# Designing a minibinder for FabZ, swap by swap

The target is 3-hydroxyacyl-[acyl-carrier-protein] dehydratase FabZ from Pseudomonadota.

Target sequence: MLMVDRILSLDLDAGTVVGRKNVTMAEPHFAGHFPGQPVMPGVLIVEAMAQTSAILVNTTIGKNADEVLFYFMSLDKVRFRHPVVPGDVLELHVKLNRRKGDVWVFGGEGVVDGKKVAEAEFMAKVIQR

Starting minibinder: SEEERKFHEYMRIINAINAAKLAVYELLFVLEYLYEKTGSEEIKRMIESAEEILEELSKERAPVIEKAL

Modelled complex:
């Protein structure tokens, strides 16, 4: 499910990308997570970071999404700091920390109202089709 | 090819490990909040157990998994 609504910035020289997710009550997972206390699941925050990173990957190598296989290999140093709720504008700040062959390592942060609400480091294996 | 099939089986295992790690990270967020509010030694021990699980799940296992496949 595509979660990133817009790319706010992309800097290939710095190896950074910022995506935006407008968090709304219309999203299917809020009905069950949790009744009376809608909170965006951490797994979906990390998924949004990964989708944002894939845009940086595709642009960096000059390929379309259907020409690239993006395999999520590892997830480390994850911290959830604040709940993300309907009405929040979630920014997904992703930086490429290192790249060796087809292995790419990213740092990601979720930001709401200028405050870090989540962070993760993740590794992807990127195979061109 | 057999190489592609083995890689996809390997990735199913990796995805399961990453899903488990993410669940434990989310649990730690709740437990750390509860510990901050209560000072409970029982909650502190749960945090320590969760951290041990994360350490185990984070160990490099690629050679062992590939050999089994």
């Amino acid at each position: 499910m595509l979660m990133v609504d817009r790319i706010l910035s992309l800097d290939l020289d710095a190896g950074t990308v910022v995506g935006r997710k407008n968090v709304t009550m219309a999203e299917p997972h809020f009905a069950g997570h949790f009744p009376g206390q809608p909170v965006m699941p951490g797994v979906l925050i990390v998924e949004a970071m990964a989708q944002t990173s894939a845009i940086l990957v595709n642009t960096t190598i000059g390929k379309n999404a259907d020409e690239v296989l993006f395999y999520f290999m590892s997830l480390d140093k994850v911290r959830f700091r604040h709940p993300v709720v309907p009405g929040d504008v979630l920014e997904l700040h992703v930086k490429l920390n290192r790249r060796k062959g087809d292995v790419w390592v990213f740092g990601g942060e979720g930001v709401v109202d200028g405050k870090k609400v989540a962070e993760a480091e993740f590794m992807a294996k990127v195979i061109q089709r | 090819s057999e190489e592609e099939r083995k890689f996809h089986e390997y990735m199913r295992i990796i995805n399961a490990i990453n899903a488990a790690k993410l669940a434990v990270y989310e649990l730690l967020f709740v437990l750390e909040y509860l510990y901050e509010k209560t000072g409970s030694e029982e909650i502190k021990r749960m945090i320590e157990s969760a951290e041990e699980i994360l350490e185990e799940l984070s160990k490099e296992r690629a050679p062992v998994i590939e050999k089994a496949l």

All structures and binding changes described here are computational predictions, not experimental observations.

## Along the binder's first helix

Problem: The starting design is the current lead. What happens when its first helix takes the swaps Phe7 to Glu and Asn18 to Tyr?

Solution: The variant is predicted to bind worse. In the lead, Phe7 rests against the target's Tyr71 and Lys125, while Asn18 hydrogen-bonds to the backbone of target Met73 and touches Ser74. Glutamate gives up an aromatic surface, and tyrosine may be too bulky to fit beside that strand. The variant cannot be placed reliably on FabZ, so both explanations are inferences.

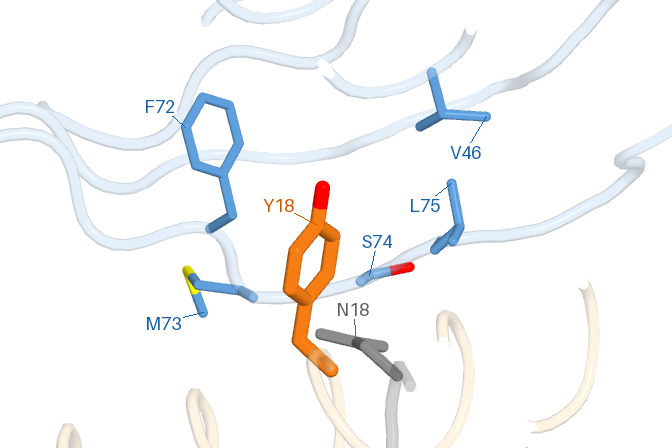
Binder Asn18 to Tyr, with the old side chain gray, the new one orange, and target residues including Met73, Ser74 and Leu75 blue. Dashes in these pictures mark polar contacts in a single prediction; the discussion ignores those that don't recur across predictions.

Problem: Can other rings serve farther along the helix, with Tyr25 to His and Phe29 to Trp?

Solution: Predicted affinity is lower. Tyr25 normally lies against target Val78 and Phe80 and hydrogen-bonds to the Lys77 backbone, while Phe29 covers the target loop from Phe80 to Pro83. Histidine is smaller and more polar than tyrosine, and tryptophan is larger than phenylalanine. Either could spoil the fit, though their positions are uncertain.

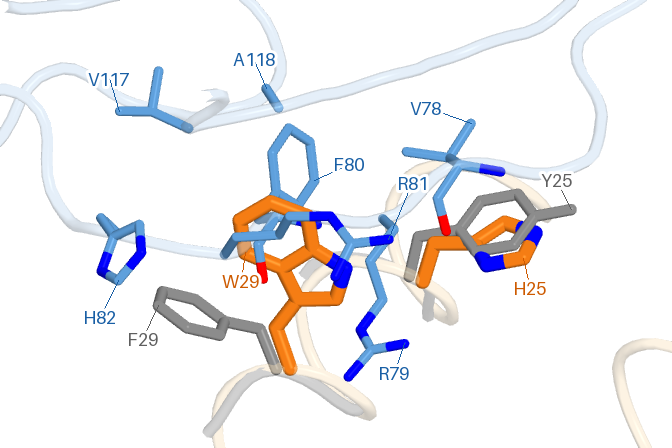
Phe29 to Trp and Tyr25 to His, overlaid on the earlier design's pose beside target Val78, Phe80, Arg81 and His82.

Problem: How does the lead respond to Leu22 to Pro with Glu32 to Arg?

Solution: The predicted loss is large, and no dependable bound arrangement emerges. Leu22 ordinarily meets a hydrophobic patch of target Val43, Val46 and Leu75, and Glu32 forms a salt bridge with target Arg79. Proline lacks the backbone hydrogen that a helix needs and probably distorts this one, while arginine would bring like charges together.

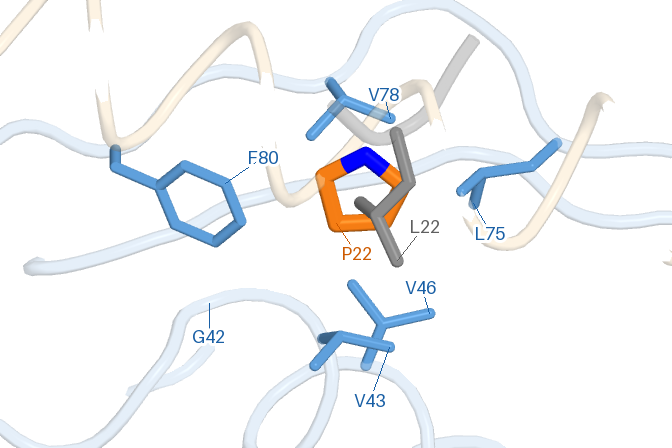
Leu22 to Pro near target Val43, Val46 and Leu75.

Problem: What if Leu22 to Pro is paired with Ile14 to Leu?

Solution: This variant is also predicted to bind far worse. Ile14 touches target Met73 in the lead, and leucine keeps its hydrophobic character, although the new contacts cannot be assigned. Proline is the likelier culprit, but it is never tested alone.

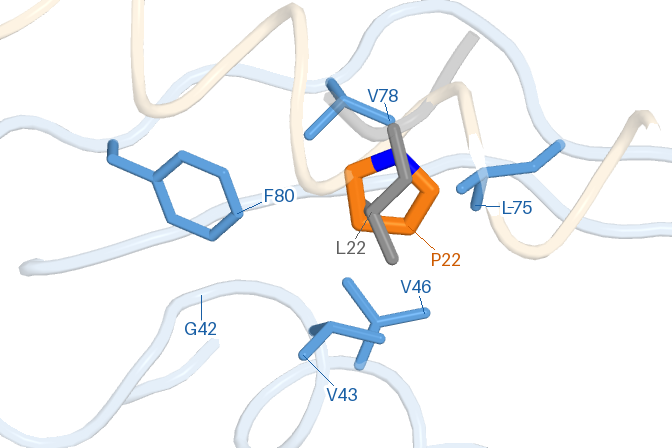
Leu22 to Pro, shown with target Gly42, Val43, Leu75 and Phe80.

Problem: What follows from Ile14 to Trp and Glu26 to Ser?

Solution: The pair is predicted to diminish binding sharply. In the lead, Glu26 hydrogen-bonds to the backbone of target Gly42 and leans on Phe80. Serine is probably too short to do the same, and tryptophan may crowd target Met73, but the modelled complex is too uncertain to confirm either idea.

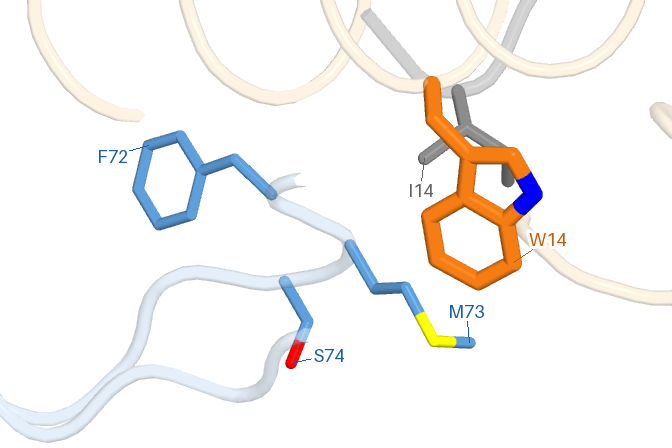
Ile14 to Trp beside target Phe72, Met73 and Ser74.

Problem: Do Tyr10 to Asn and Thr38 to Ser, both in the first helix, change anything?

Solution: They bring a large predicted gain, and this variant becomes the current lead. Tyr10 only grazes target Met73, and Asn10, Thr38 and Ser38 make no lasting contact with FabZ. The difference appears on the binder's second helix, where Arg61 now touches target Ser74, hydrogen-bonds to the Leu75 backbone and forms a salt bridge with Asp76. These contacts plausibly account for the gain, though they do not reveal how either swap brings them about.

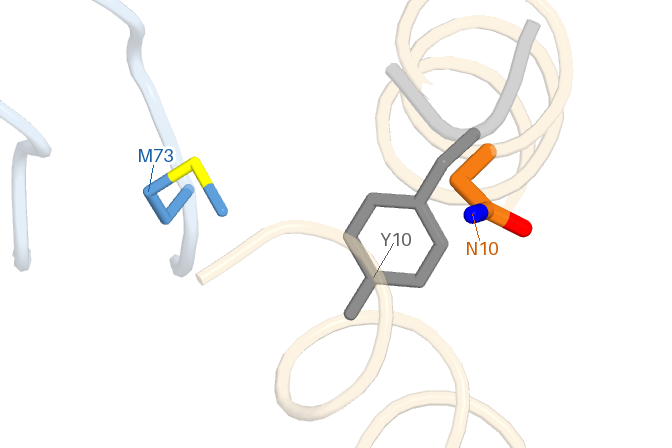
Tyr10 to Asn with target Met73.

## The target strand around Leu75 and the neighboring loops

Problem: With Asn10 and Ser38 carried forward, how do Asn18 to Leu and Phe29 to Ile fare?

Solution: Predicted affinity is much lower, with no trustworthy placement of the binder. In the current lead, Asn18 hydrogen-bonds to the backbone of target Met73 and Leu75. Leucine is similar in size, but its side chain cannot make those bonds. Isoleucine, meanwhile, lacks the flat face that Phe29 presents to the target loop.

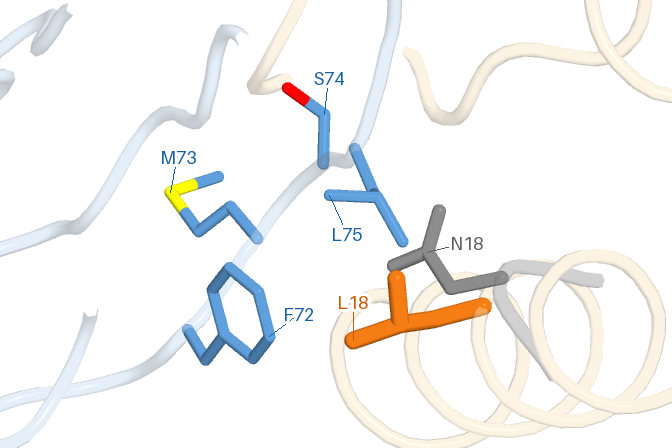
Asn18 to Leu alongside target Met73, Ser74 and Leu75.

Problem: What is the effect of Tyr25 to Phe with Glu32 to Tyr?

Solution: The result is a predicted loss. Phe25 still meets target Val78 and Phe80 but, lacking a hydroxyl, gives up the Lys77 backbone bond, as well as the lead's contact with Asp76. Tyr32 lies against target Arg79 without a salt bridge. The missing polar interactions seem to outweigh new packing of binder His8 against target Tyr71 and binder Glu26 against target Gly42.

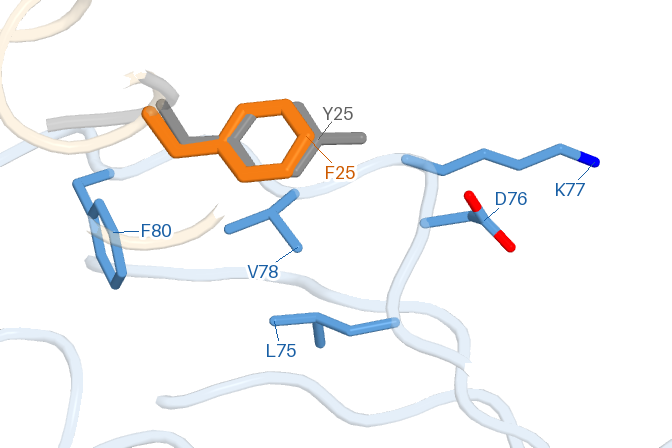
Tyr25 to Phe near target Asp76, Lys77, Val78 and Phe80.

Problem: Suppose each helix takes a swap, Lys21 to Glu and Arg61 to Phe. What happens?

Solution: The variant is predicted to bind worse. Lys21 and Arg61 both pair with target Asp76 and hydrogen-bond to the Leu75 backbone. Glu21 merely brushes Leu75, Phe61 finds no stable partner, and binder Asn18 loses its hold on target Ser74 and Leu75. New packing by Asn18 and binder Leu69 does not compensate, suggesting that positive charge suits the neighborhood of Asp76.

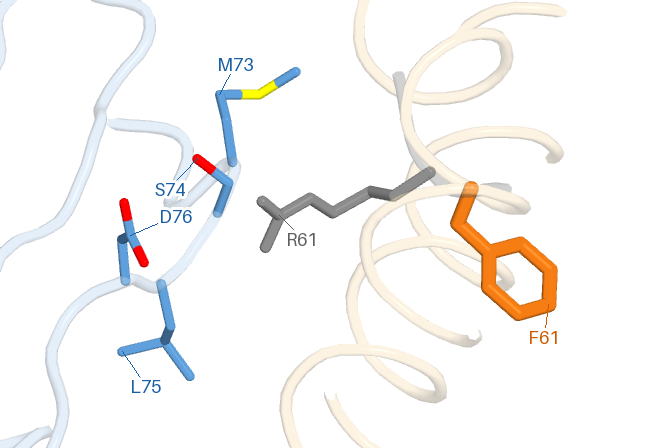
Arg61 to Phe with target Ser74, Leu75 and Asp76.

Problem: How does Tyr25 to His combine with Leu69 to Glu at the binder's tail?

Solution: Together they give a large predicted loss. His25 stays against target Val78 and Phe80, but its backbone partner shifts from Lys77 to Val78. Leu69 touches target Val103 and bonds to Lys125 through its own backbone, whereas Glu69 only skims that largely hydrophobic area, which may suit a carboxylate poorly. Binder Asn18 also loses its bond to target Leu75.

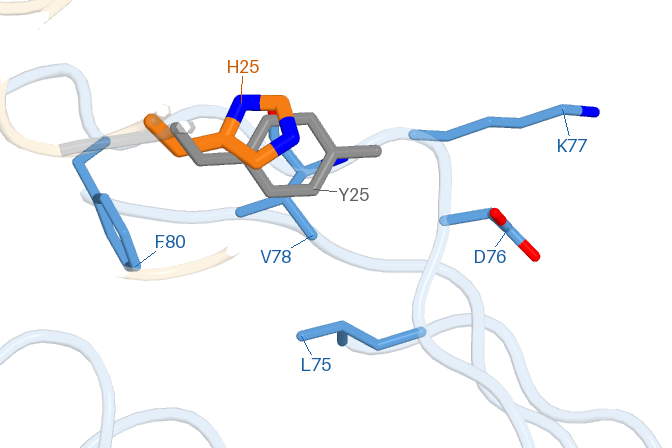
Tyr25 to His beside target Lys77, Val78 and Phe80.

Problem: What comes of Tyr25 to Ala and Phe29 to Glu?

Solution: These swaps are predicted to diminish binding. Ala25 still touches target Val78 and Phe80 but cannot bond to Lys77, and Glu29 reaches only Phe80 of the target loop. Target Arg79 trades binder Glu32 for Glu51, and binder Ile65 loses target Met123 while gaining Ser74. Reduced coverage of the loop is a likely cost.

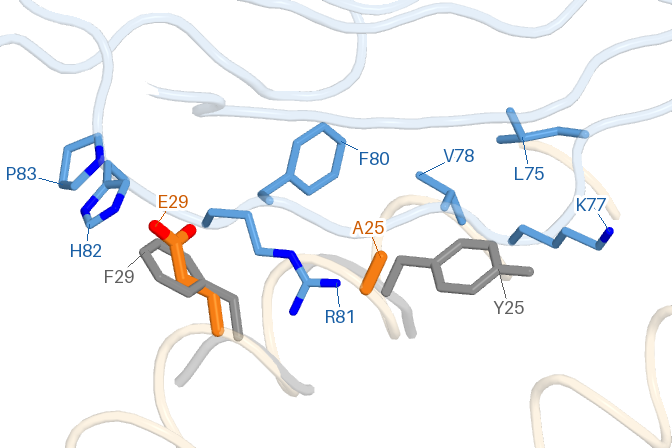
Phe29 to Glu and Tyr25 to Ala with target Val78, Phe80, His82 and Pro83.

Problem: Where does Asn10 to Tyr, a reversal, take the lead when joined by Tyr25 to Asp?

Solution: Predicted affinity is lower. Asp25 remains beside target Val78 and Phe80, an unfavorable setting for a charge, and loses the Asp76 and Lys77 contacts. Binder Lys21 also drops its bond to target Leu75. Position 10 has no persistent target contact either way, so its share of the loss is unclear.

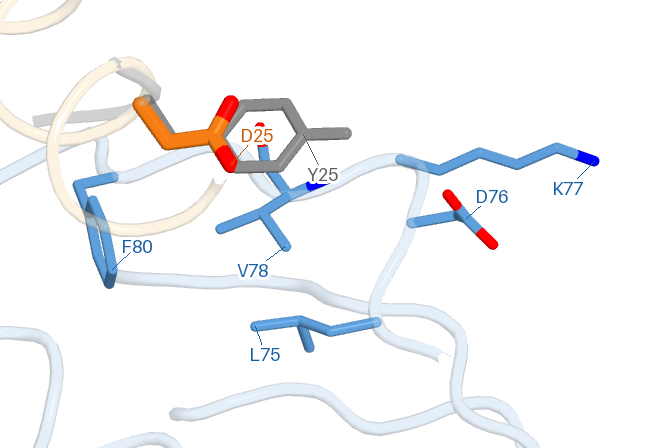
Tyr25 to Asp near target Asp76, Lys77, Val78 and Phe80.

## The Gly42 loop and the binder's second helix

Problem: Glu26 to Asp keeps a charge, and Ile65 to Met keeps a hydrophobic side chain. How does this variant compare?

Solution: It is predicted to bind worse. Asp26, shorter by a methylene group, loses the bond to target Gly42 and scarcely reaches Phe80, so length appears to matter here. Met65 keeps the contacts of Ile65 with target Met73 and Met123 and adds Ser74. Other contacts shift too, including the loss of the bond from binder Asn18 to target Leu75.

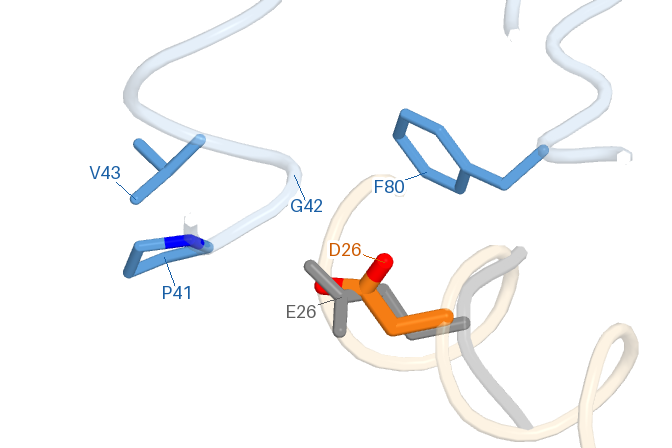
Glu26 to Asp with target Gly42, Val43 and Phe80.

Problem: What about Asn18 to Tyr with Ala68 to Asp, at the end of the second helix?

Solution: Predicted affinity falls steeply, and the binder's position becomes uncertain. Tyrosine removes the amide that bonds to the target strand. Ala68 bonds to target Lys125 through its backbone, which aspartate could also do, although negative charge tends to destabilize a helix's C-terminal end. Every variant replacing Asn18 shows a predicted loss, but each carries another swap.

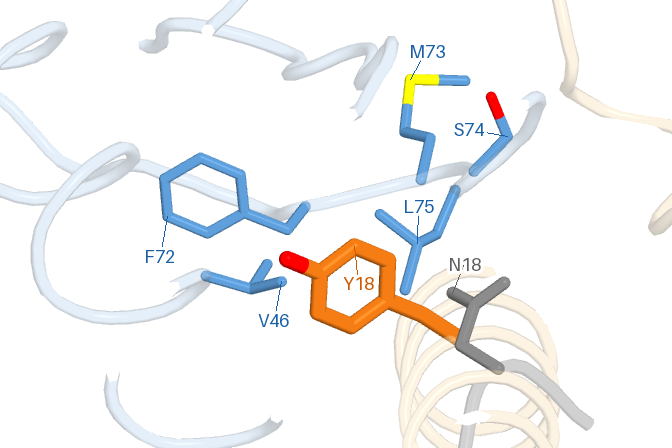
Asn18 to Tyr beside target Phe72, Met73, Ser74 and Leu75.

Problem: How do Glu26 to Met and Phe29 to Leu affect the lead?

Solution: The variant is predicted to bind much worse. Both new side chains touch only Phe80 on the target, leaving the Gly42 bond and the contacts with Arg81, His82 and Pro83 unmade. Hydrophobicity alone apparently cannot replace a well-placed carboxylate and a broad ring.

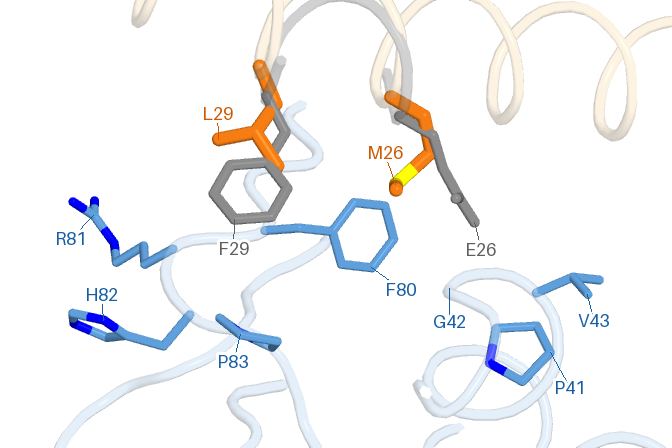
Glu26 to Met and Phe29 to Leu near target Gly42, Phe80, His82 and Pro83.

Problem: What results from Ala16 to Arg in the first helix and Glu60 to Leu in the second?

Solution: The pair is predicted to boost binding, making this variant the current lead. Neither position engages FabZ steadily before or after, so contacts do not explain the gain. An effect on the binder's own fold or net charge is possible.

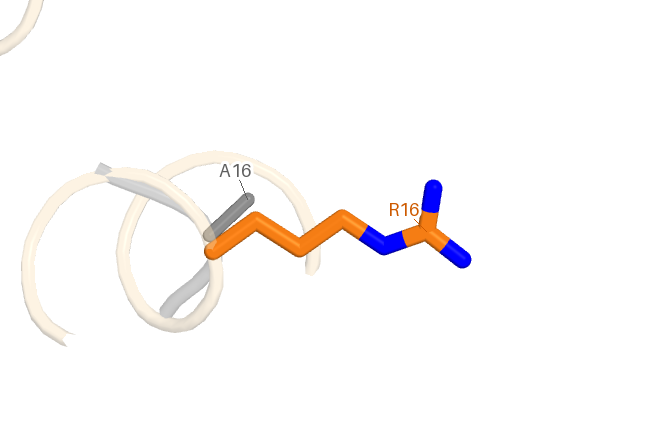
Ala16 to Arg, with no target residue near enough to be drawn.

## The interface as a whole

The best design overall carries Tyr10 to Asn, Ala16 to Arg, Thr38 to Ser and Glu60 to Leu, and is predicted to bind far better than the start.

Final sequence: SEEERKFHENMRIINRINAAKLAVYELLFVLEYLYEKSGSEEIKRMIESAEEILEELSKLRAPVIEKAL

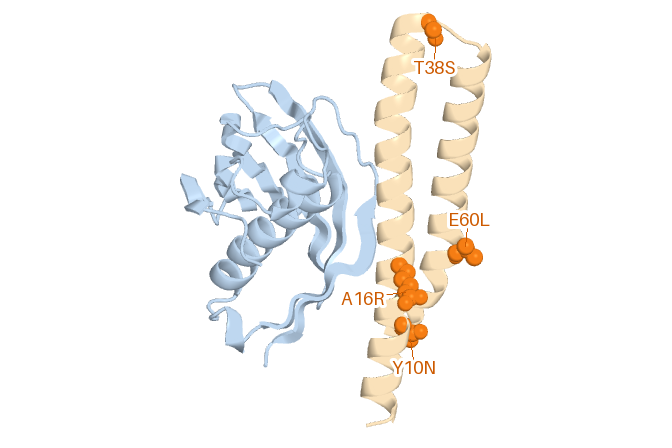
The final complex, with the target pale blue, the binder pale orange and side chains that differ from the start as orange spheres.

The predictions favor a binder that satisfies the exposed backbone of FabZ. That means a compact amide at binder position 18 for target Met73 and Leu75, tyrosine at 25 for Lys77, and glutamate at 26 to reach Gly42. They also favor complementary charges, with binder Lys21 and Arg61 around target Asp76, and binder Glu32 opposite target Arg79.

Nonpolar packing completes the modelled interface. Binder Leu22 sits against target Val43 and Leu75, and Phe29 spreads its ring over the target loop from Phe80 to Pro83. Binder Phe7, Met11, Ile14 and Ile65 cover the target surface formed by Tyr71, Met73 and Met123.

The predictions disfavor proline within the first helix, bulky or nonpolar replacements for Asn18, shorter or uncharged side chains at 26, substitutes for the rings at 25 and 29, and reversed charges at the salt bridges. Because the swaps come in pairs, these individual preferences remain inferences. The predicted gains come from keeping the contact residues and changing positions that touch the target little or not at all.